# An antibody Fv against RnfH

The target was RnfH, a small protein from Azotobacter vinelandii. The site lay across several strands and their adjoining loops, where exposed hydrophobic side chains sat among lysines and an arginine.

Target sequence: MRVSVVYADPAKPLQLSCKVEDGCSVEQAIQQSGVLRCCPDIDLKKQKVGVFGKFVKLDSPLKDGDRIEIYQRVTRVDDDDDDDDD

Starting Fv: VH: EVQLVQSGAEVKKPGESLKISCKGSGYTFIFTFIGWVRQMPGKGLEWMGMIEPYFSEQRYSPSFQGQVTISADKSITTAYLQWSSLKASDTAMYYCARQLVGDDRQLLDPWGQGTLVTVSS VL: DIVMTQTPLSSPVTLGQPASISCRSSQSLMDADGDFELSWLQQRPGQPPRLLIYKFKRRHSGVPDRFSGSGAGTDFTLKISRVEAEDVGVYYCMQDLVEPDTFGGGTKVEIK

The two are predicted to dock like this:
């Protein structure tokens, strides 16, 4: 089956296509796509992934034509902790 | 300020084509989807599909697959909903809405003002 | 498709009294992070819908604190602690965990 991987670099968004075996996981397809070699700043431990706008797990199965998305890291201040200090 | 401005109301006859627009302003995220929602007179909301405008990739609800075409022109930040041949049953209010993706997910915000489409003989 | 069932269909309330709206999904709305992908929308008469609550309990910017969301799994509730005249309208729950995105049938809140 054929899937694609999109990396959300604001300066230069990247899309790669790859052919994978049926039952391939999200993480396996990301590795096979070569995106991690192209973009060594990707850290799947810290970055969320999705399939066309829906969050998925790295071990989630893929369907033919799925678009895997690697989102940018988002830094958040925990407002609940700040509110507790008040 | 993020805004979505839709094209004006349309009065059409069955069999005519139509393309309505949704122009966005005030945002630049590449995973900012534009969704289309139908509301038939006196009825609830129905998700029709969405488009990711940067790569021009769209997804459709099965109920609307093959019934409409969703497209975008990222150079003018505009999404489109298009019929090749209108039916009287297409009479409805049509909304566009921004569907955000990422850690700070805020689904279907903001909404456009709506485009009323009336299809009658 | 995930079916979203809202109750009641109509909720007439006295000004200043609470209102409670239920939404049930045909399957769990838990996402990969353990949150629930359930939103509440308000549609005032003659207006487009607007977002009230996202991720089942998070109040959207500018939404008064009299609106609160709760729930887990398949069962969710929107509460309005003290209904005001401006709260009249139709309220929709919505899921975006699984395509197609689906809405509940709506609950009309009106002043009696």
């Amino acid at each position: 089956m054929r899937v694609s991987v999109v990396y959300a670099d604001p300066a230069k968004p990247l899309q790669l296509s790859c052919k994978v075996e049926d039952g391939c996981s999200v993480e396996q397809a990301i590795q096979q796509s070569g995106v991690l070699r192209c973009c060594p700043d990707i850290d799947l431990k810290k970055q969320k992934v999705g399939v066309f706008g829906k969050f998925v797990k790295l071990d989630s199965p893929l369907k033919d034509g799925d678009r895997i998305e690697i989102y940018q890291r988002v830094t958040r201040v925990d407002d609940d902790d700040d509110d507790d200090d008040d | 300020e993020v805004q979505l401005v839709q094209s004006g109301a349309e009065v059409k006859k069955p069999g005519e084509s139509l393309k309505i627009s949704c122009k966005g302003s005030g945002y630049t995220f590449i995973f900012t989807f534009i969704g289309w929602v139908r509301q038939m007179p006196g009825k609830g909301l129905e998700w029709m599909g969405m488009i990711e405008p940067y790569f021009s990739e769209q997804r459709y609800s099965p109920s609307f697959q093959g019934q409409v075409t969703i497209s975008a022109d990222k150079s003018i930040t505009t999404a489109y909903l298009q019929w090749s041949s209108l039916k009287a049953s297409d009479t409805a209010m049509y909304y566009c809405a921004r569907q955000l993706v990422g850690d700070d997910r805020q689904l279907l915000d903001p909404w456009g003002q709506g485009t009323l489409v009336t299809v009658s003989s | 498709d995930i079916v979203m069932t809202q109750t009641p269909l109509s909720s007439p309330v006295t000004l200043g009294q609470p209102a409670s709206i239920s939404c049930r999904s045909s399957q769990s709305l838990m996402d990969a992070d353990g949150d629930f992908e359930l939103s509440w929308l308000q549609q005032r008469p003659g207006q487009p819908p607007r977002l009230l609550i996202y991720k089942f309990k998070r109040r959207h910017s500018g939404v008064p604190d009299r609106f609160s969301g709760s729930g887990a799994g398949t069962d969710f509730t929107l509460k309005i602690s003290r209904v005001e005249a401006e709260d009249v309208g139709v309220y929709y729950c919505m899921q975006d965990l699984v395509e197609p995105d689906t809405f509940g049938g709506g609950t009309k809140v009106e002043i009696k």

All structures and binding effects here came from computation, not measurement. HC and LC mark the binder's heavy and light chains, and residues without a chain label are the target's. Numbering is sequential along each chain, not by an antibody scheme. Each mutant was built on the best design so far, the template, and compared with it.

## CDR-H2 and the strand face

Swapped into the starting template, HC E57W + HC R59V + LC E37M + LC L97M impaired predicted binding. HC E57 had formed a salt bridge with R67 and a hydrogen bond with Q15, while HC R59 lay against F52. The light-chain pair had only grazed the target. Losing those polar contacts may have hurt, but the mutant could not be placed reliably, and no single mutation could be blamed.

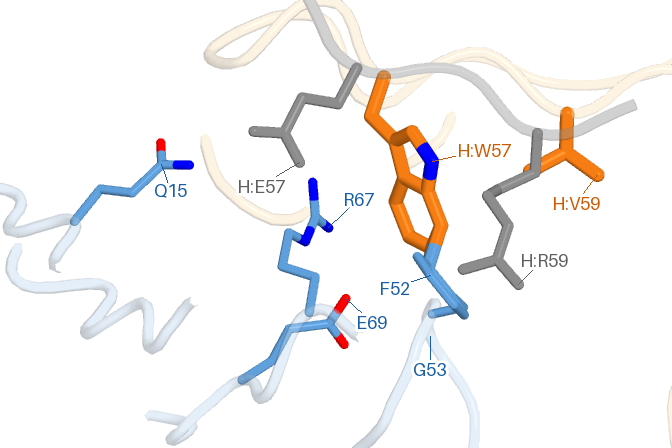
HC E57W + HC R59V near target Q15, F52 and R67, with old side chains gray, new ones orange and target residues blue. Here and below, any dashes link polar atoms that lie close in one sampled model; only those that persist from model to model count as bonds in the text.

HC Y54V was predicted to bind worse than the template. The tyrosine had rested on P13. A short, beta-branched valine may not reach that proline, though there was no dependable model of the complex to check.

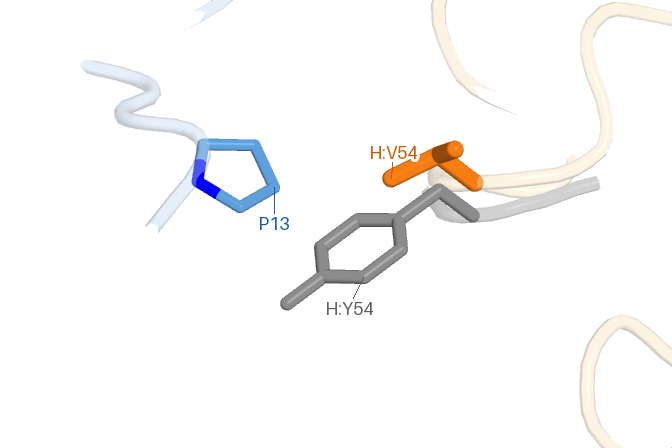
HC Y54V beside target P13.

## CDR-H1 and CDR-L3

With HC F31I, predicted binding improved, and this mutant became the template. In CDR-H1, isoleucine kept the phenylalanine's contacts with V6, A8 and Y71 but dropped the one with E69, while HC F55 picked up L14. A compact aliphatic group may have covered the hydrophobic patch without crowding the glutamate.

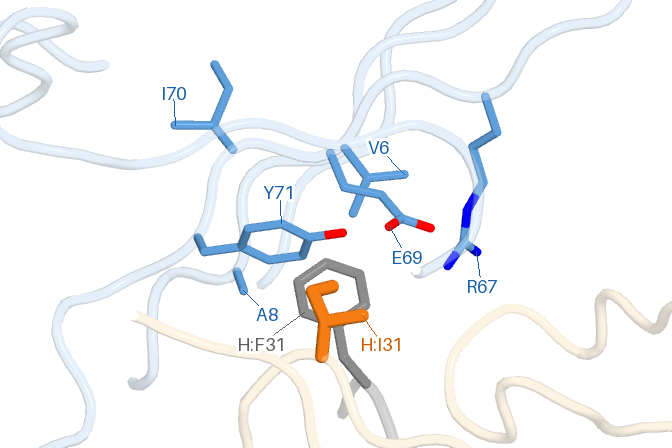
HC F31I among target V6, A8, E69 and Y71.

The LC L97V mutant was computed to engage RnfH more strongly than the template did, and was carried forward. This CDR-L3 position only brushed K54 before and after. Elsewhere, LC A32 regained contact with target F55, and HC E57 lay against R67 without its salt bridge. These contacts did not explain the gain.

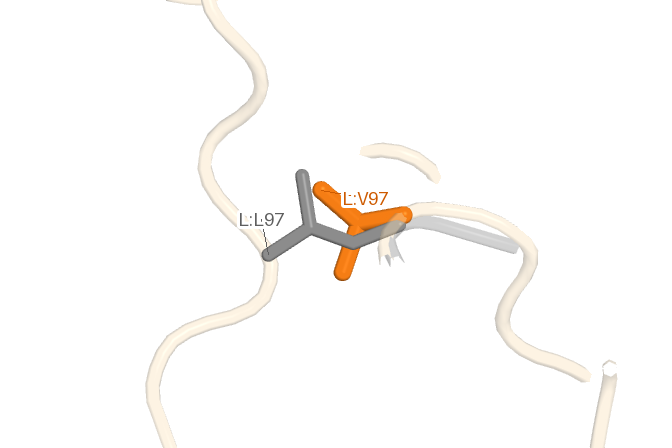
LC L97V, with no target residue near enough to draw.

## CDR-H3 and the basic side chains

Introduced together, HC Q99L + HC V101I + HC D103S + LC D33S did not appreciably alter predicted binding, so the template stayed. HC D103 and LC D33 gave up salt bridges to K48. In exchange, HC S103 hydrogen-bonded to the backbone of K48 and Q72, and LC S33 to K48. HC I101 added contact with target F55, while HC L99 had no lasting partner. Gains and losses may have cancelled.

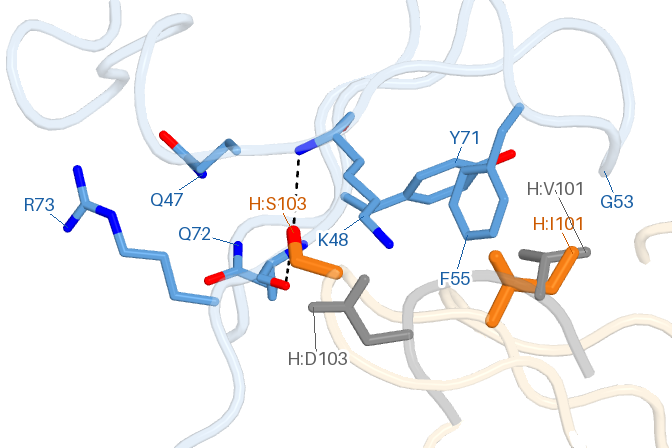
HC D103S + HC V101I near target K48, F55, Y71 and Q72.

HC I30L + HC Q99L + HC D103S + LC E99N came out far better in predicted binding and became the template. HC L30 reached Q72 and V74, where the isoleucine had held no steady contact. HC S103 traded the K48 salt bridge for hydrogen bonds to the backbone of K48, Y71 and Q72. LC N99 bonded to the F52 backbone and lay against K54, both of which the glutamate had only skimmed, and HC L99 just reached K54. HC L100 and HC D104 also closed on V74.

HC Q99L + HC D103S had brought no net gain in the previous mutant, so the accompanying mutations apparently mattered.

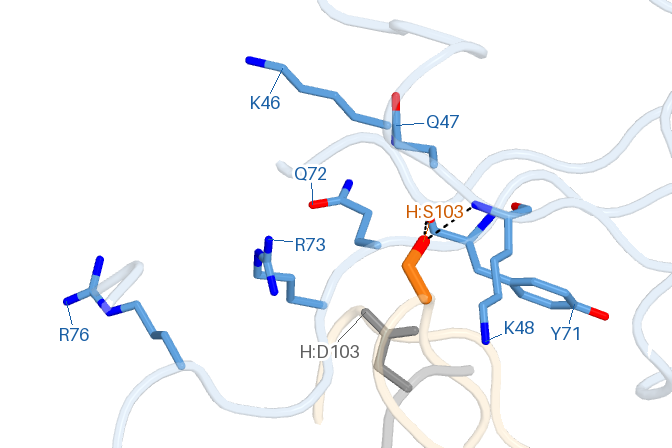
HC D103S near target K48, Y71 and Q72.

With HC E52N + HC F55S + LC D96N + LC V98Q, modelled binding weakened. The new asparagines lost the salt bridges from HC E52 to R67 and from LC D96 to K54. HC S55 touched R67 instead of covering V6, P13, L14 and Q15, LC Q98 stayed marginal, and the Fv shifted. Lost charge pairing and lost hydrophobic cover were both plausible causes.

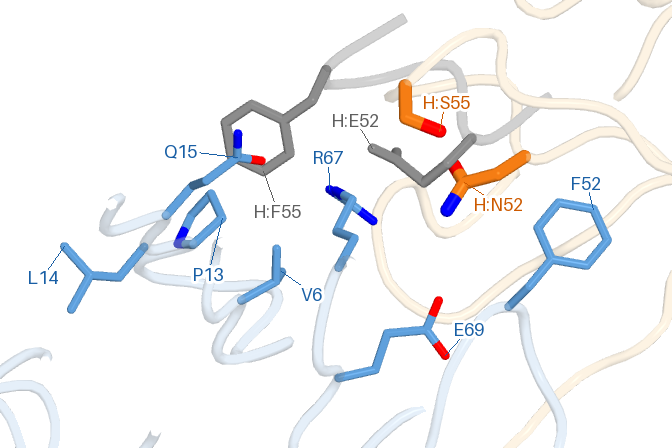
HC F55S + HC E52N near target V6, P13, L14, Q15 and R67.

The HC G102I + HC Q106L + LC D33E + LC D101W mutant was predicted to bind about as strongly as the template, and was not kept. The light-chain mutations removed salt bridges to K48 and K54, HC L106 left target F55, and HC I102 found no stable partner. The Fv moved, and new contacts, such as HC L30 with A8 and D9, may have compensated.

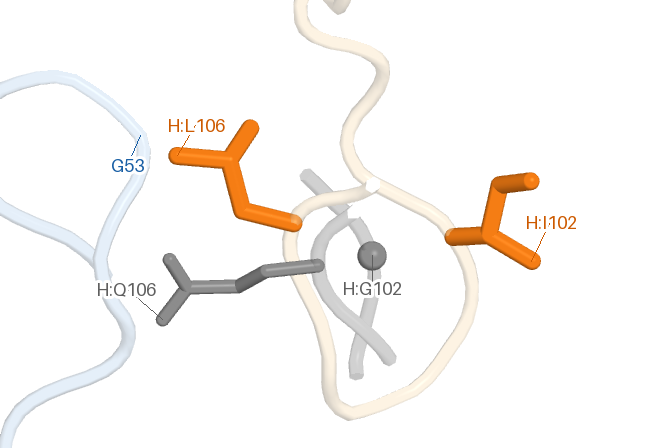
HC Q106L + HC G102I near target G53, with the old binder laid onto the new pose.

## CDR-H3 and the stretch beyond Y71

Placed in the template, HC E57Y + HC D104N + HC R105I + LC D33E impaired computed binding. HC Y57 exchanged the Q15 hydrogen bond for contacts with F52, G65 and R67. HC N104 lost the bond to the T75 backbone, HC I105 gained V77 but forfeited a salt bridge to D79, and LC E33 touched K48 without pairing with its charge. The added packing seemingly did not repay the polar losses.

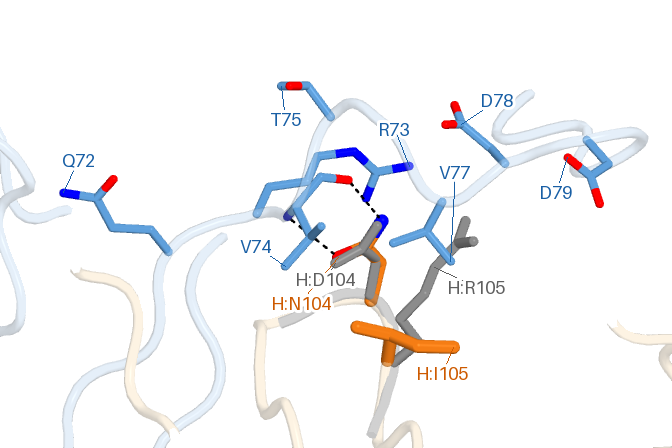
HC D104N + HC R105I near target R73, V74, T75, V77 and D79.

HC L107Y was roughly equivalent to the template in predicted binding and was left behind. The leucine had made no lasting contact, and the tyrosine merely grazed V77, suggesting a peripheral position.

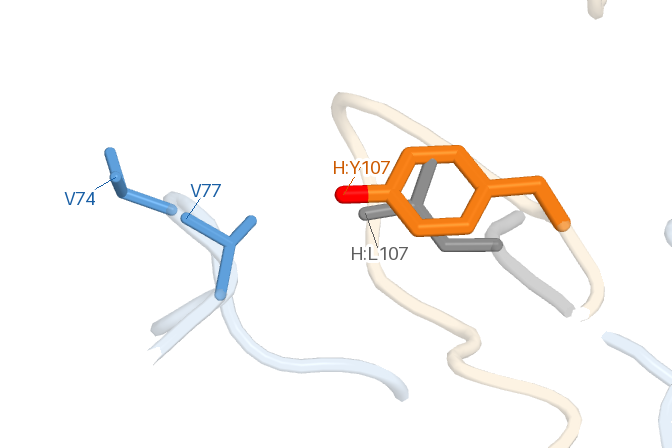
HC L107Y near target V74 and V77.

With HC E52Q + HC R59V + HC S103Y + HC L107V, predicted binding fell. HC Q52 stayed against R67 but lost the salt bridge, HC V59 still touched F52, and HC V107 remained uninvolved. HC Y103 spread across K48 and Y71 through R73, yet the Fv shifted, taking HC I31 off A8 and Y71, and HC Y54 off P13. Either the tyrosine's bulk or the missing charge could have contributed.

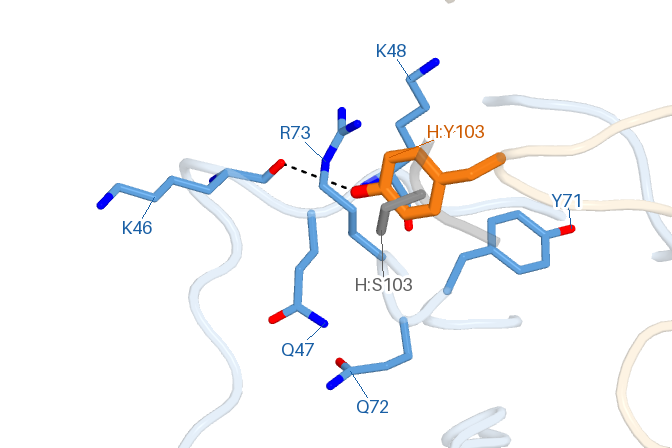
HC S103Y among target K46, K48, Y71, Q72 and R73.

The reversion HC S103D was modelled to engage RnfH less strongly than the template did, which isolated a benefit of serine in this background. Aspartate kept the hydrogen bonds made by its own main chain but lost the serine's side-chain bonds to the K48 and Y71 backbone, and the old salt bridge did not return. The likely reason was that a hydroxyl can donate to a backbone carbonyl, whereas a carboxylate cannot.

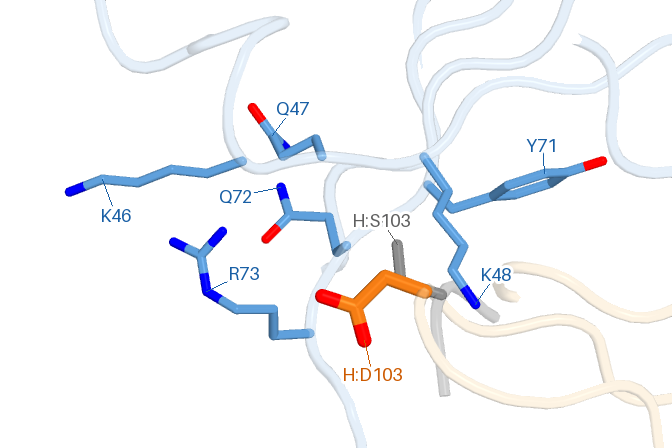
HC S103D near target K48, Y71, Q72 and R73.

## CDR-H1 and CDR-H2 on the hydrophobic patches

Swapped into the template, HC I31W reduced predicted binding. Tryptophan touched more than isoleucine had, adding V6, Y7, E69 and I70 and a hydrogen bond to the A8 backbone. Meanwhile, CDR-H3 lost contacts with R73 and V74. Since phenylalanine had also fared worse than isoleucine, a large ring probably fitted poorly here.

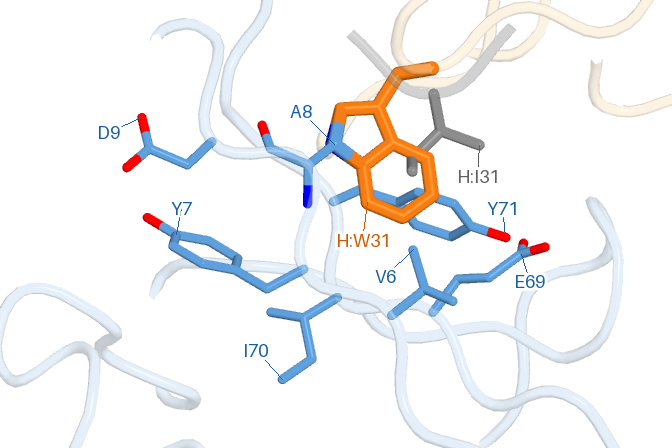
HC I31W among target V6, Y7, A8, E69, I70 and Y71.

With HC L30H, computed binding held about steady, and leucine was retained. Histidine gave up V74 but hydrogen-bonded to Q72, perhaps an even trade. The same CDR-H3 contacts lapsed as with HC I31W, so their loss alone was a poor guide to outcome.

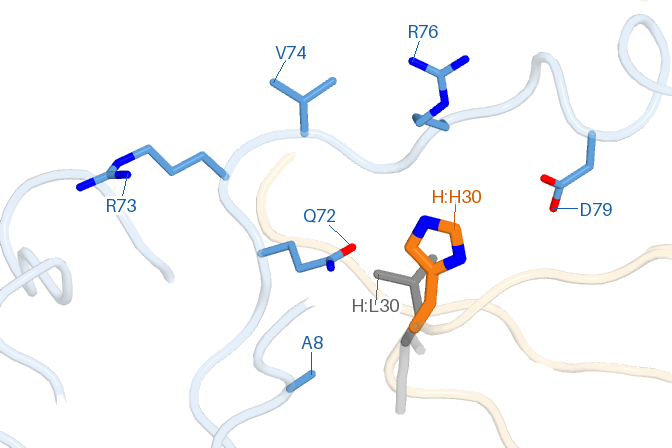
HC L30H near target Q72 and V74.

HC F55S on its own was predicted to bind worse than the template. The ring had covered V6, P13, L14 and Q15, whereas serine scarcely reached Q15 and R67. HC E57 also lost its hydrogen bond to Q15. Uncovering this largely nonpolar patch was the probable cost, in keeping with the earlier mutant that carried this serine.

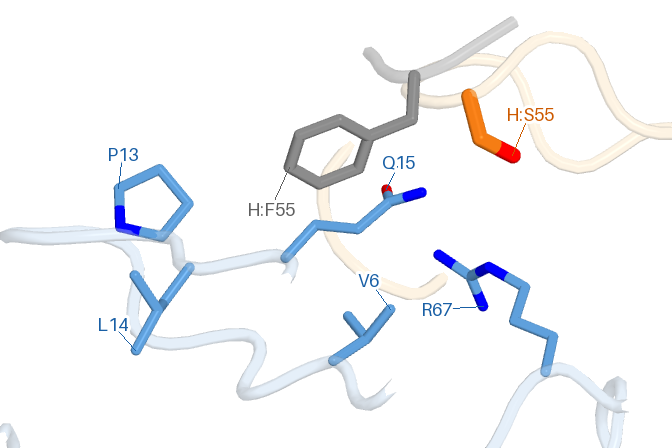
HC F55S near target V6, P13, L14, Q15 and R67.

The HC Y54L mutant was expected to bind about as strongly as the template, which stayed in place. Leucine rested on P13 as tyrosine had. Given the poorer result with valine, reach or shape seemed to matter more than the ring or its hydroxyl.

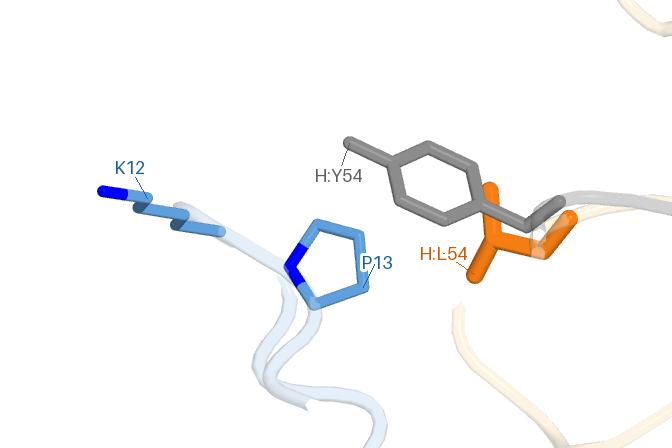
HC Y54L beside target K12 and P13.

## The whole interface

The best design carried HC I30L + HC F31I + HC Q99L + HC D103S + LC L97V + LC E99N, and was predicted to bind far better than the starting Fv, with a confidently modelled interface.

Final Fv: VH: EVQLVQSGAEVKKPGESLKISCKGSGYTFLITFIGWVRQMPGKGLEWMGMIEPYFSEQRYSPSFQGQVTISADKSITTAYLQWSSLKASDTAMYYCARLLVGSDRQLLDPWGQGTLVTVSS VL: DIVMTQTPLSSPVTLGQPASISCRSSQSLMDADGDFELSWLQQRPGQPPRLLIYKFKRRHSGVPDRFSGSGAGTDFTLKISRVEAEDVGVYYCMQDVVNPDTFGGGTKVEIK

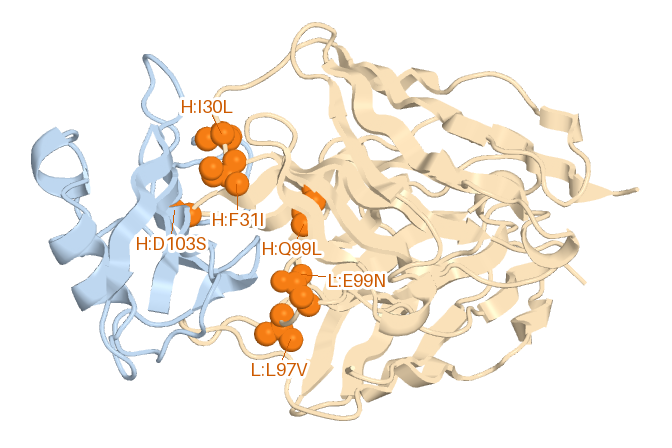
The final complex, with RnfH pale blue, the Fv pale orange and side chains that differ from the start as orange spheres.

The predictions favored well-sized hydrophobic side chains: isoleucine at HC 31 against A8 and Y71, phenylalanine at HC 55 over V6 and P13 through Q15, and tyrosine or leucine at HC 54 on P13. HC 30 accepted leucine or histidine beside Q72. Valine was preferred to leucine at LC 97, for no evident structural reason.

Among polar contacts, they favored a small hydrogen-bond donor, serine, at HC 103, facing the backbone of K48 and Y71. The best design also had LC N99 on the F52 backbone and HC D104 and HC R105 along V74. Its acids met the target's bases: HC E52 at R67, LC D31 and LC D33 at K48, and LC D96 and LC D101 at K54. Apart from the serine, none of these was tested singly.

The predictions argued against large aromatics at HC 31, valine at HC 54, serine at HC 55 and aspartate at HC 103. Less certainly, they discouraged giving up the HC E52 salt bridge or trading several polar contacts for extra packing.